A phenylalanine lies on a strand of the target, glutaredoxin 1 from Halomonas, in a hydrophobic patch bordered by charged side chains. The binder modelled against this site is a nanobody. All structures and outcomes here come from computation, and none has been measured in an experiment.

Target sequence: MLLAKASQLRHNGRNFLLKAYYFKGALPMFVVIFGRMSCPFCVRAKQLADHLESTGKIEGYRYVDMPTEGVTKEDIAKTAGKPIHTVPQIFVDQQHIGGFTEFDHYVRNKQLLAS

Starting nanobody: QVQLVESGGGSVQAGGSLRLSCAASGNVSSISLFGWFRQAPGKEREGVAALDIRYRLAYYADSVKGRFTVSLDNAKNTVYLQMNSLKPEDTALYYCAARVGRGPLFSLEAEKYDYWGQGTQVTVSA

The predicted pose of the binder on its target:
Amino acid sequence: MLLAKASQLRHNGRNFLLKAYYFKGALPMFVVIFGRMSCPFCVRAKQLADHLESTGKIEGYRYVDMPTEGVTKEDIAKTAGKPIHTVPQIFVDQQHIGGFTEFDHYVRNKQLLAS
Amino acid sequence: QVQLVESGGGSVQAGGSLRLSCAASGNVSSISLFGWFRQAPGKEREGVAALDIRYRLAYYADSVKGRFTVSLDNAKNTVYLQMNSLKPEDTALYYCAARVGRGPLFSLEAEKYDYWGQGTQVTVSA
């Protein structure tokens, strides 16, 4: 019965599992940009992420100024699984996307600039 | 000042899945890095995964990459290790660890972690 299932759900781990499963990768999308503010493509990547956040297309983003945070290209290479030679470097939900060009293509493939 | 409590261990046949949990309490706002470690009998403890919660980025040991996923539930202060496609060589005591304060982006080195849980046993039978 729908009522019996609803009352079971309030004390059942199924409500928590549904909340834990919900819309992973679809609704909460978190962007991390590693870069330097002296880099024009890093600024453009930040501007794109800021726009996506302001229009509700991503949960949020973090811009990491590498000199200020003490993050090196070697650090990024560890999590990207390949050598890193340029900035910016962008991750979406832990997935390494690449630089600005790849991030822009990713955003357009996901149709995140529409409406 | 940070306490970590693991749960979710157990026995499973090869190819199966388990999800470990690590509930953090105390001064949890100071945590910058969670780590999962394991120790099989007669072997040294080894890092298997790390999650930098400042940047929500993860790093995995090669032996588990593609099979294990680390995640965080901020509302519950709980980090998870989803273990899929389990093998007998994954049999070990699994530990959750936390680093407080600033530090490098990742580490699978046990000495870089300040607080440790008691461990939860995972046994994978052929």
């Amino acid at each position: 019965m729908l009522l019996a299932k609803a009352s079971q759900l309030r004390h059942n781990g199924r409500n928590f599992l549904l909340k834990a499963y919900y819309f992973k990768g679809a609704l909460p999308m978190f962007v991390v940009i590693f870069g330097r503010m002296s880099c024009p493509f890093c600024v453009r990547a930040k501007q794109l992420a800021d726009h996506l956040e302001s229009t509700g297309k991503i949960e949020g983003y973090r811009y990491v100024d590498m000199p200020t945070e003490g993050v090196t290209k070697e650090d990024i290479a560890k999590t990207a699984g390949k050598p890193i030679h340029t900035v910016p470097q962008i991750f979406v939900d832990q997935q390494h996307i690449g630089g600005f060009t790849e991030f822009d293509h990713y955003v357009r493939n996901k149709q995140l600039l529409a409406s | 000042q940070v306490q970590l409590v693991e749960s979710g261990g157990g026995s499973v046949q090869a190819g199966g899945s388990l999800r470990l949990s690590c509930a953090a309490s105390g001064n949890v706002s100071s945590i910058s890095l969670f780590g999962w470690f394991r120790q099989a009998p007669g072997k040294e403890r080894e890092g298997v995964a790390a999650l930098d919660i400042r940047y929500r980025l993860a790093y995995y040991a090669d032996s588990v990459k593609g099979r294990f996923t680390v995640s965080l539930d901020n509302a519950k202060n709980t980090v998870y290790l989803q273990m899929n496609s389990l093998k007998p060589e994954d049999t070990a005591l699994y530990y959750c660890a936390a680093r407080v304060g600033r530090g490098p982006l990742f580490s699978l080195e046990a000495e870089k972690y300040d607080y440790w849980g008691q461990g939860t046993q995972v046994t994978v039978s052929a």

Numbering runs sequentially along each chain, not by an antibody scheme. The nanobody initially meets the target through CDR2 residues 54 to 59 and CDR3 residues Leu105 and Phe106. Each mutant is made from, and compared with, the best nanobody so far, called the incumbent.

Is binding stronger or weaker with Tyr55Glu and Leu57Glu? Far weaker, by prediction. In the incumbent, Tyr55 rests against the target's Arg62 and Val64 and hydrogen-bonds to its Glu69, while Leu57 nestles among target Phe34, Phe91 and Gln94. The mutant cannot be placed reliably. Burying two carboxylates against a largely hydrophobic surface is probably costly, though their effects cannot be separated.

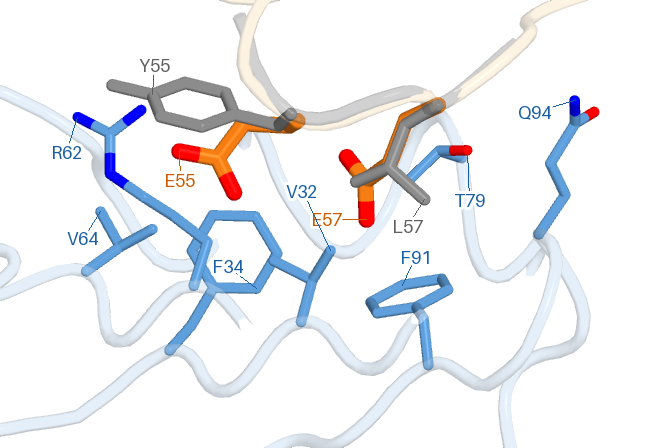
Tyr55Glu and Leu57Glu are laid onto the earlier pose near target Phe34, Arg62 and Phe91, with old side chains gray, new ones orange and target residues blue. In every panel, a dashed line is a polar contact in that particular model; the text goes by what most predictions agree on, which may be fewer bonds.

What do Arg56Phe and Leu105Tyr do to the strength of the complex? They are predicted to weaken it. Arg56 lies against target Phe30 and forms a salt bridge with target Glu59. Phenylalanine cannot pair with that charge, and in a shifted pose it meets target Leu3 and Tyr22, while the nanobody's own Phe34 reaches target Leu2. Tyr105 touches target Asp75 as leucine does, so the lost salt bridge is the likelier cause.

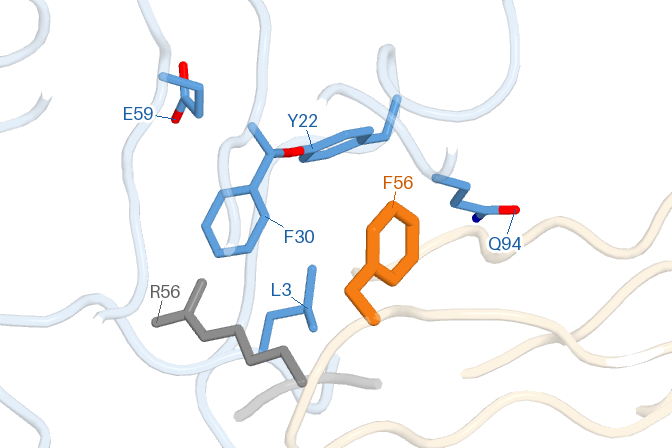
Arg56Phe is shown with target Leu3, Tyr22, Phe30 and Glu59.

Would Arg54Gln with Leu105Glu hurt the nanobody's grip? Yes, severely in the model. The incumbent's Arg54 makes a backbone hydrogen bond to target Arg62, and Leu105 leans on target Asp75. No dependable pose emerges for the mutant. Repulsion between the new glutamate and that aspartate is plausible, but losing the arginine may also matter.

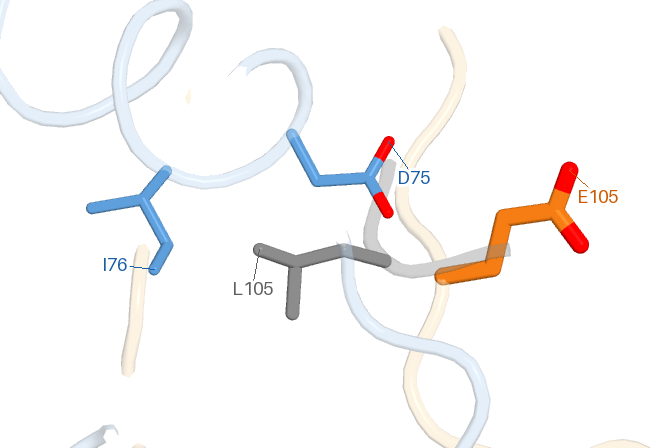
Leu105Glu is laid onto the earlier pose beside target Asp75 and Ile76.

Does Leu57Tyr alone make binding stronger or weaker? Predicted binding is much weaker. Leucine's seat against target Phe34, Phe91 and Gln94 gives way to an uncertain placement of the whole nanobody. Aromatic neighbours might seem to invite another ring, but the space probably cannot take tyrosine's greater length or its polar hydroxyl.

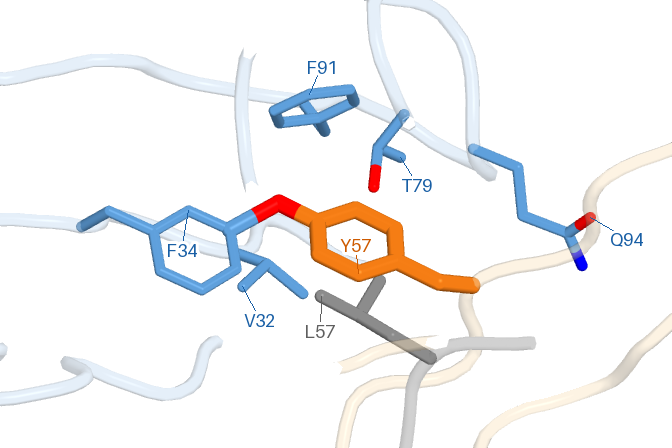
Leu57Tyr is shown among target Val32, Phe34, Phe91 and Gln94.

How do Tyr55Pro and Phe106Tyr affect the complex? They greatly reduce its computed strength. Tyr55 normally covers target Arg62 and Val64, and Phe106 sits on target Thr79, but the mutant yields no trustworthy contacts to compare. Proline may distort CDR2, and the added hydroxyl at 106 may fit poorly against the target's helix.

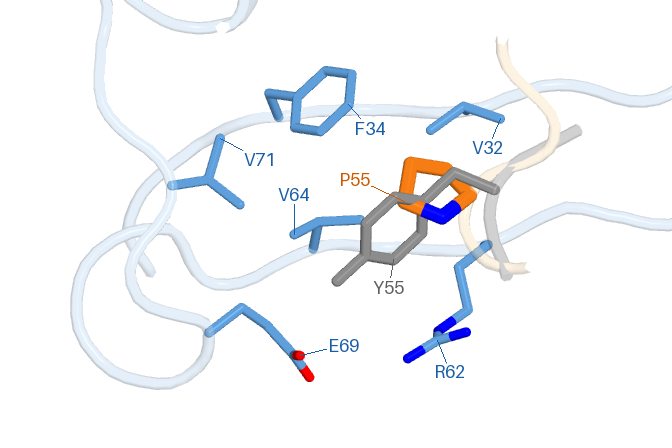
Tyr55Pro is laid onto the earlier pose near target Arg62, Val64 and Glu69.

Would Ala58His with Tyr59His loosen the grip? No, binding is expected to hold about steady, and the starting design remains the incumbent. Position 58 trades its backbone hydrogen bond to target Thr79 for one to target Gln94, which the histidine also lies against. His59 only grazes target Lys78, where tyrosine makes fuller contact, and the nanobody's Arg102 gains a hydrogen bond to the backbone of target Thr68. Gains and losses seem to cancel.

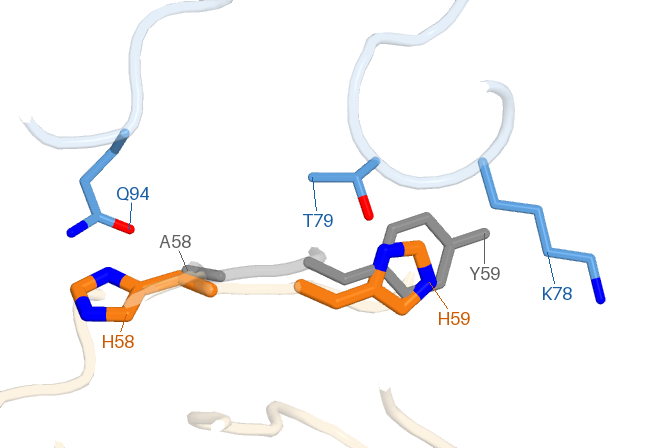
Ala58His and Tyr59His are shown with target Lys78, Thr79 and Gln94.

Which word fits binding with Asp52Glu and Ala58Thr, stronger or weaker? Stronger, as predicted by the model, and both mutations are carried forward. Position 52 has no lasting target contact in either form, and Thr58 keeps alanine's backbone hydrogen bond to target Thr79. The pose shifts, however, and the nanobody's Arg54 gains a salt bridge with target Glu69. The benefit may therefore be indirect, and neither mutation can claim it alone.

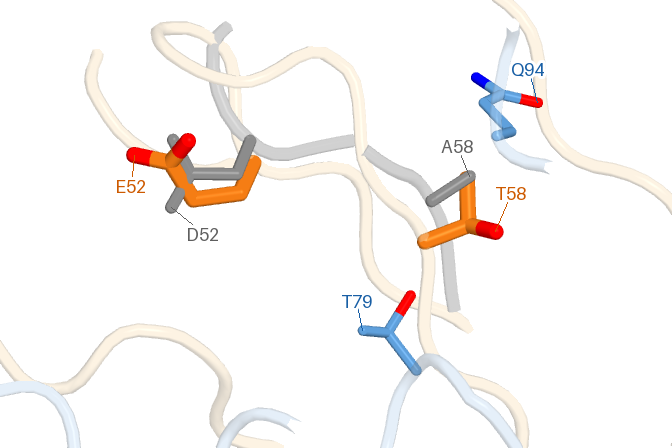
Ala58Thr and Asp52Glu are shown with target Thr79 and Gln94.

What do Tyr55Phe and Arg56His do to the new incumbent's complex? They weaken it sharply in the prediction. Phe55 retains tyrosine's current contacts with target Val32, Arg62 and Val64 and adds target Phe34. His56 engages target Gln94 more extensively as the pose moves, but gives up arginine's hold on target Phe30 and Glu59. That loss probably outweighs any extra hydrophobic contact.

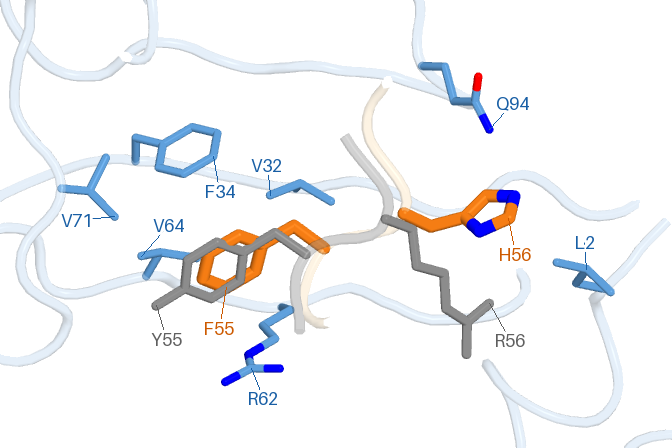
Tyr55Phe and Arg56His are shown with target Val32, Phe34, Arg62 and Gln94.

Would Tyr55Ile hurt the hold on the target? No, it improves modelled binding, and this mutant becomes the incumbent. Ile55 keeps target Val32 and Arg62 but releases target Val64, which the nanobody's Leu105 picks up while leaving target Phe34. Tyr59 also gains target Thr79, and Phe106 gains target Val71. A smaller hydrophobic side chain seems to let both loops settle more favorably.

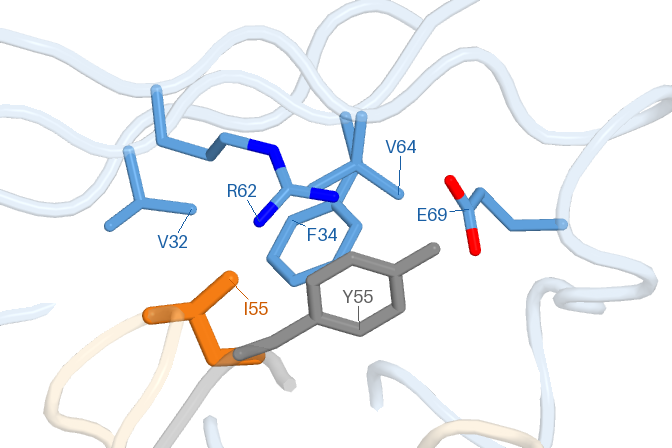
Tyr55Ile is shown with target Val32, Arg62 and Val64.

Is binding stronger or weaker after Ile53Val and Leu105Ile? It is predicted to be far stronger, and both mutations join the incumbent. Position 53 makes no consistent target contact before or after. Leu105 touches target Val64, Glu69 and Val71, whereas Ile105 sits on target Val71 and Asp75. In the adjusted pose, Ile55 reaches target Phe34, Leu57 replaces Tyr59 against target Thr79, and Phe106 leaves target Phe34 and Val71 for target Lys78. Isoleucine branches closer to the backbone, which may drive this repacking, although Val53 could contribute.

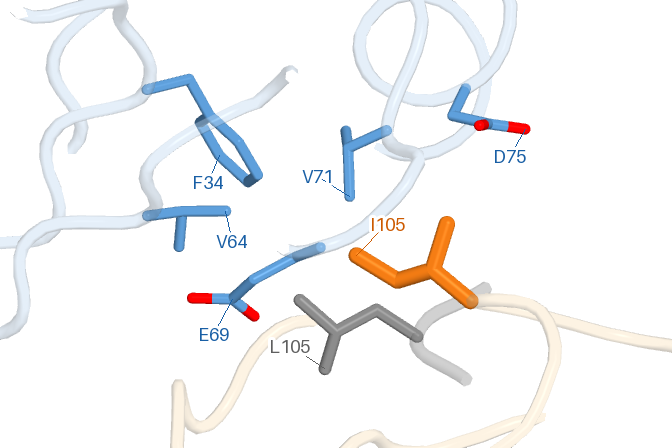
Leu105Ile is shown with target Val64, Glu69, Val71 and Asp75.

What does Thr58Asp do to the strength of the complex? It lowers it, according to the model. The backbone hydrogen bond to target Thr79 survives, and Asp58 adds a salt bridge with target Arg14 and a hydrogen bond to target Asn15. The shifted nanobody also brings its Ser71 against target Leu18. These gains do not explain the decline, though stripping water from a carboxylate may cost more than they repay.

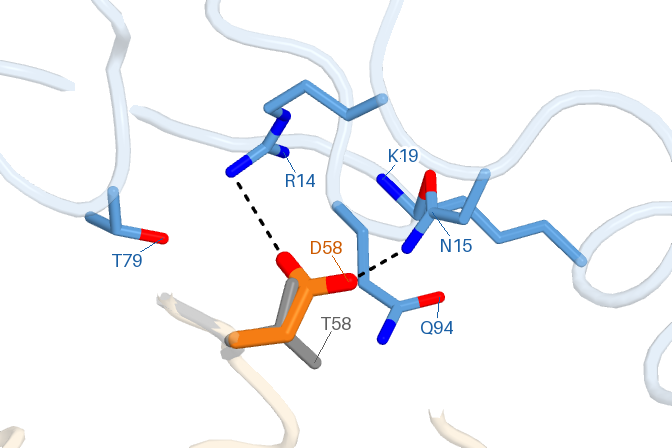
Thr58Asp is shown near target Arg14, Asn15 and Thr79, with the old binder laid onto the new pose.

Would Arg56His with Tyr59Gln harm the grip? Yes, the expected loss is large. Arg56 ties into target Phe30, Glu59 and Gln94, despite lying near the like charge of target Arg62, while His56 finds no stable partner. Position 59 moves from target Lys78 to target Gln94, and the nanobody adopts a different pose. The two original side chains may help set its orientation.

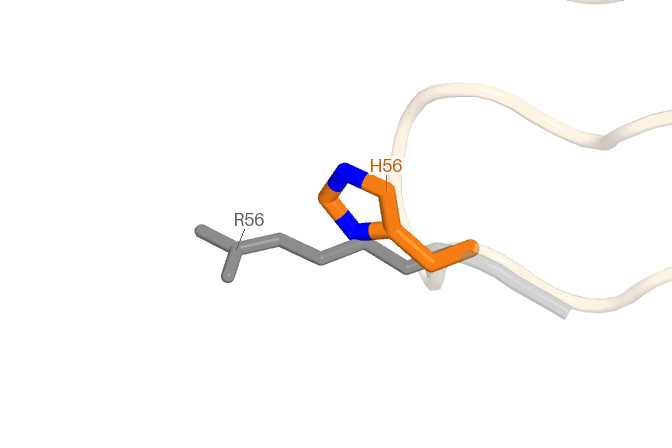
Arg56His is shown with the old binder laid onto the new pose and no target residue near enough to draw.

Do Ile55Trp and Arg56Lys give stronger or weaker binding? Far weaker, as computed. Trp55 keeps isoleucine's contacts with target Val32, Phe34 and Arg62 and adds target Val64, but the pose shifts and Phe106 loses target Lys78. Lys56 touches only target Gln94, with no salt bridge. Positive charge alone may not replace arginine's reach and flat guanidinium group, though tryptophan's bulk could also displace the loop.

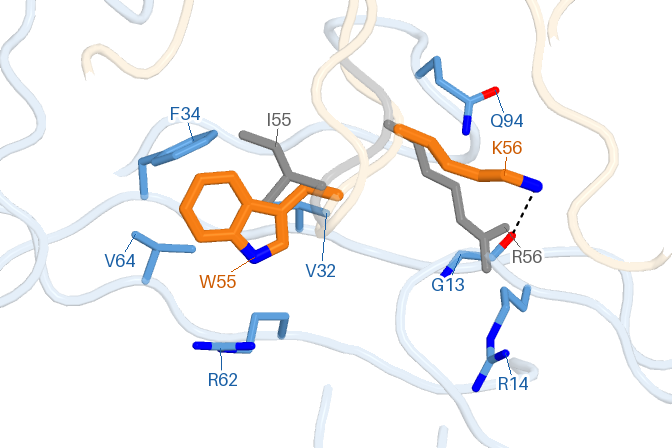
Ile55Trp and Arg56Lys are shown with target Val32, Phe34, Arg62, Val64 and Gln94.

How do Ile105Leu and Ala110Pro change the complex? They reduce its predicted strength. Leu105 keeps target Val71 but swaps target Asp75 for Val64, and neither residue at 110 holds a target contact. The earlier repacking reverses, with Ile55, Leu57 and Phe106 losing target Phe34, Thr79 and Lys78, respectively. Since Val53 is still present, this suggests that Ile105 supports the better arrangement, although the proline may carry its own cost.

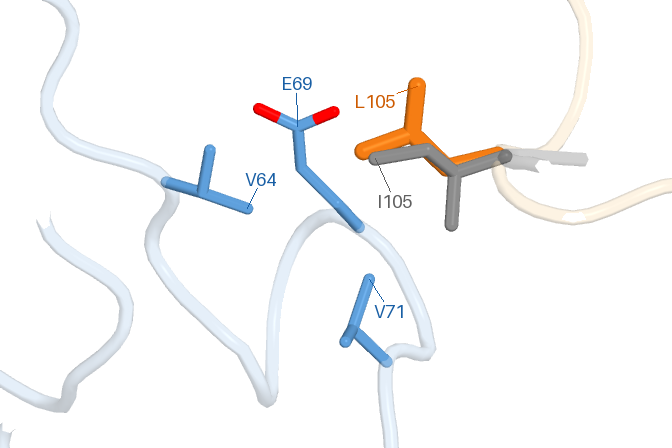
Ile105Leu is shown near target Val64, Glu69 and Val71, with the old binder laid onto the new pose.

Would Phe106Asp hurt the nanobody's grip? Yes, modelled binding falls steeply. The incumbent's ring lies across target Lys78 and Thr79, and with aspartate no convincing pose remains. An acid might look like a natural partner for lysine, but this spot appears to reward broad nonpolar contact, and nearby target Asp75 may repel the new charge.

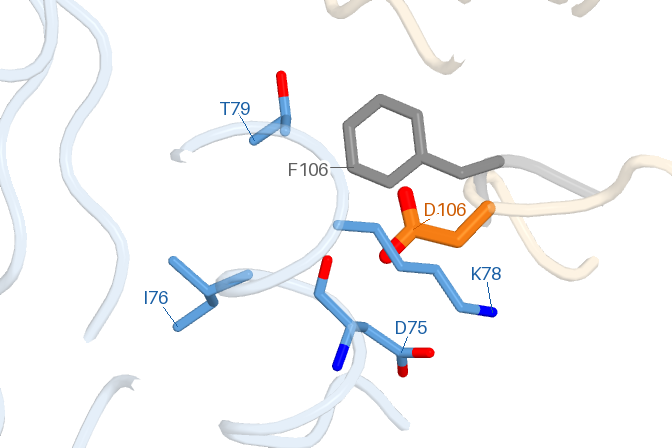
Phe106Asp is laid onto the earlier pose near target Asp75, Lys78 and Thr79.

Which design comes out best overall? It carries Asp52Glu, Ile53Val, Tyr55Ile, Ala58Thr and Leu105Ile. It is predicted to bind far better than the starting nanobody, with a confidently modelled interface.

Final nanobody: QVQLVESGGGSVQAGGSLRLSCAASGNVSSISLFGWFRQAPGKEREGVAALEVRIRLTYYADSVKGRFTVSLDNAKNTVYLQMNSLKPEDTALYYCAARVGRGPIFSLEAEKYDYWGQGTQVTVSA

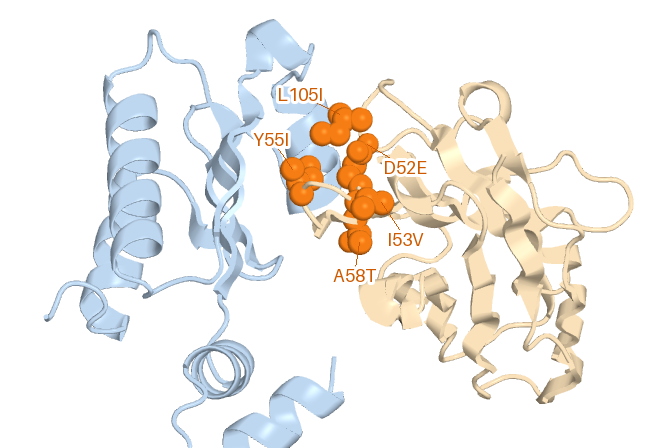
The whole final complex shows the target in pale blue and the binder in pale orange, with side chains that differ from the start as orange spheres.

What does this target want from a binder? The predictions favor compact aliphatic side chains over its strands, with Ile55 and Leu57 sharing target Val32 and Phe34 and Leu57 also reaching target Phe91. At the edges they favor arginines, Arg54 pairing with target Glu69 and Arg56 with target Glu59 while resting on target Phe30. Every mutant lacking Arg56 fares worse, although each carries a second mutation.

Along the target's helical side, the preferred design uses a small, neutral Thr58 whose backbone bonds to target Thr79, aromatic Tyr59 and Phe106 against target Lys78, and a branched Ile105 against target Val71 and Asp75. Single mutations argue against tyrosine at 57 and aspartate at 58 or 106. Paired mutations warn, less conclusively, against glutamate at 55, 57 or 105 and proline or tryptophan at 55. Overall, the predictions favor a snug hydrophobic fit with salt bridges at its rim over added bulk or acidic groups within the interface.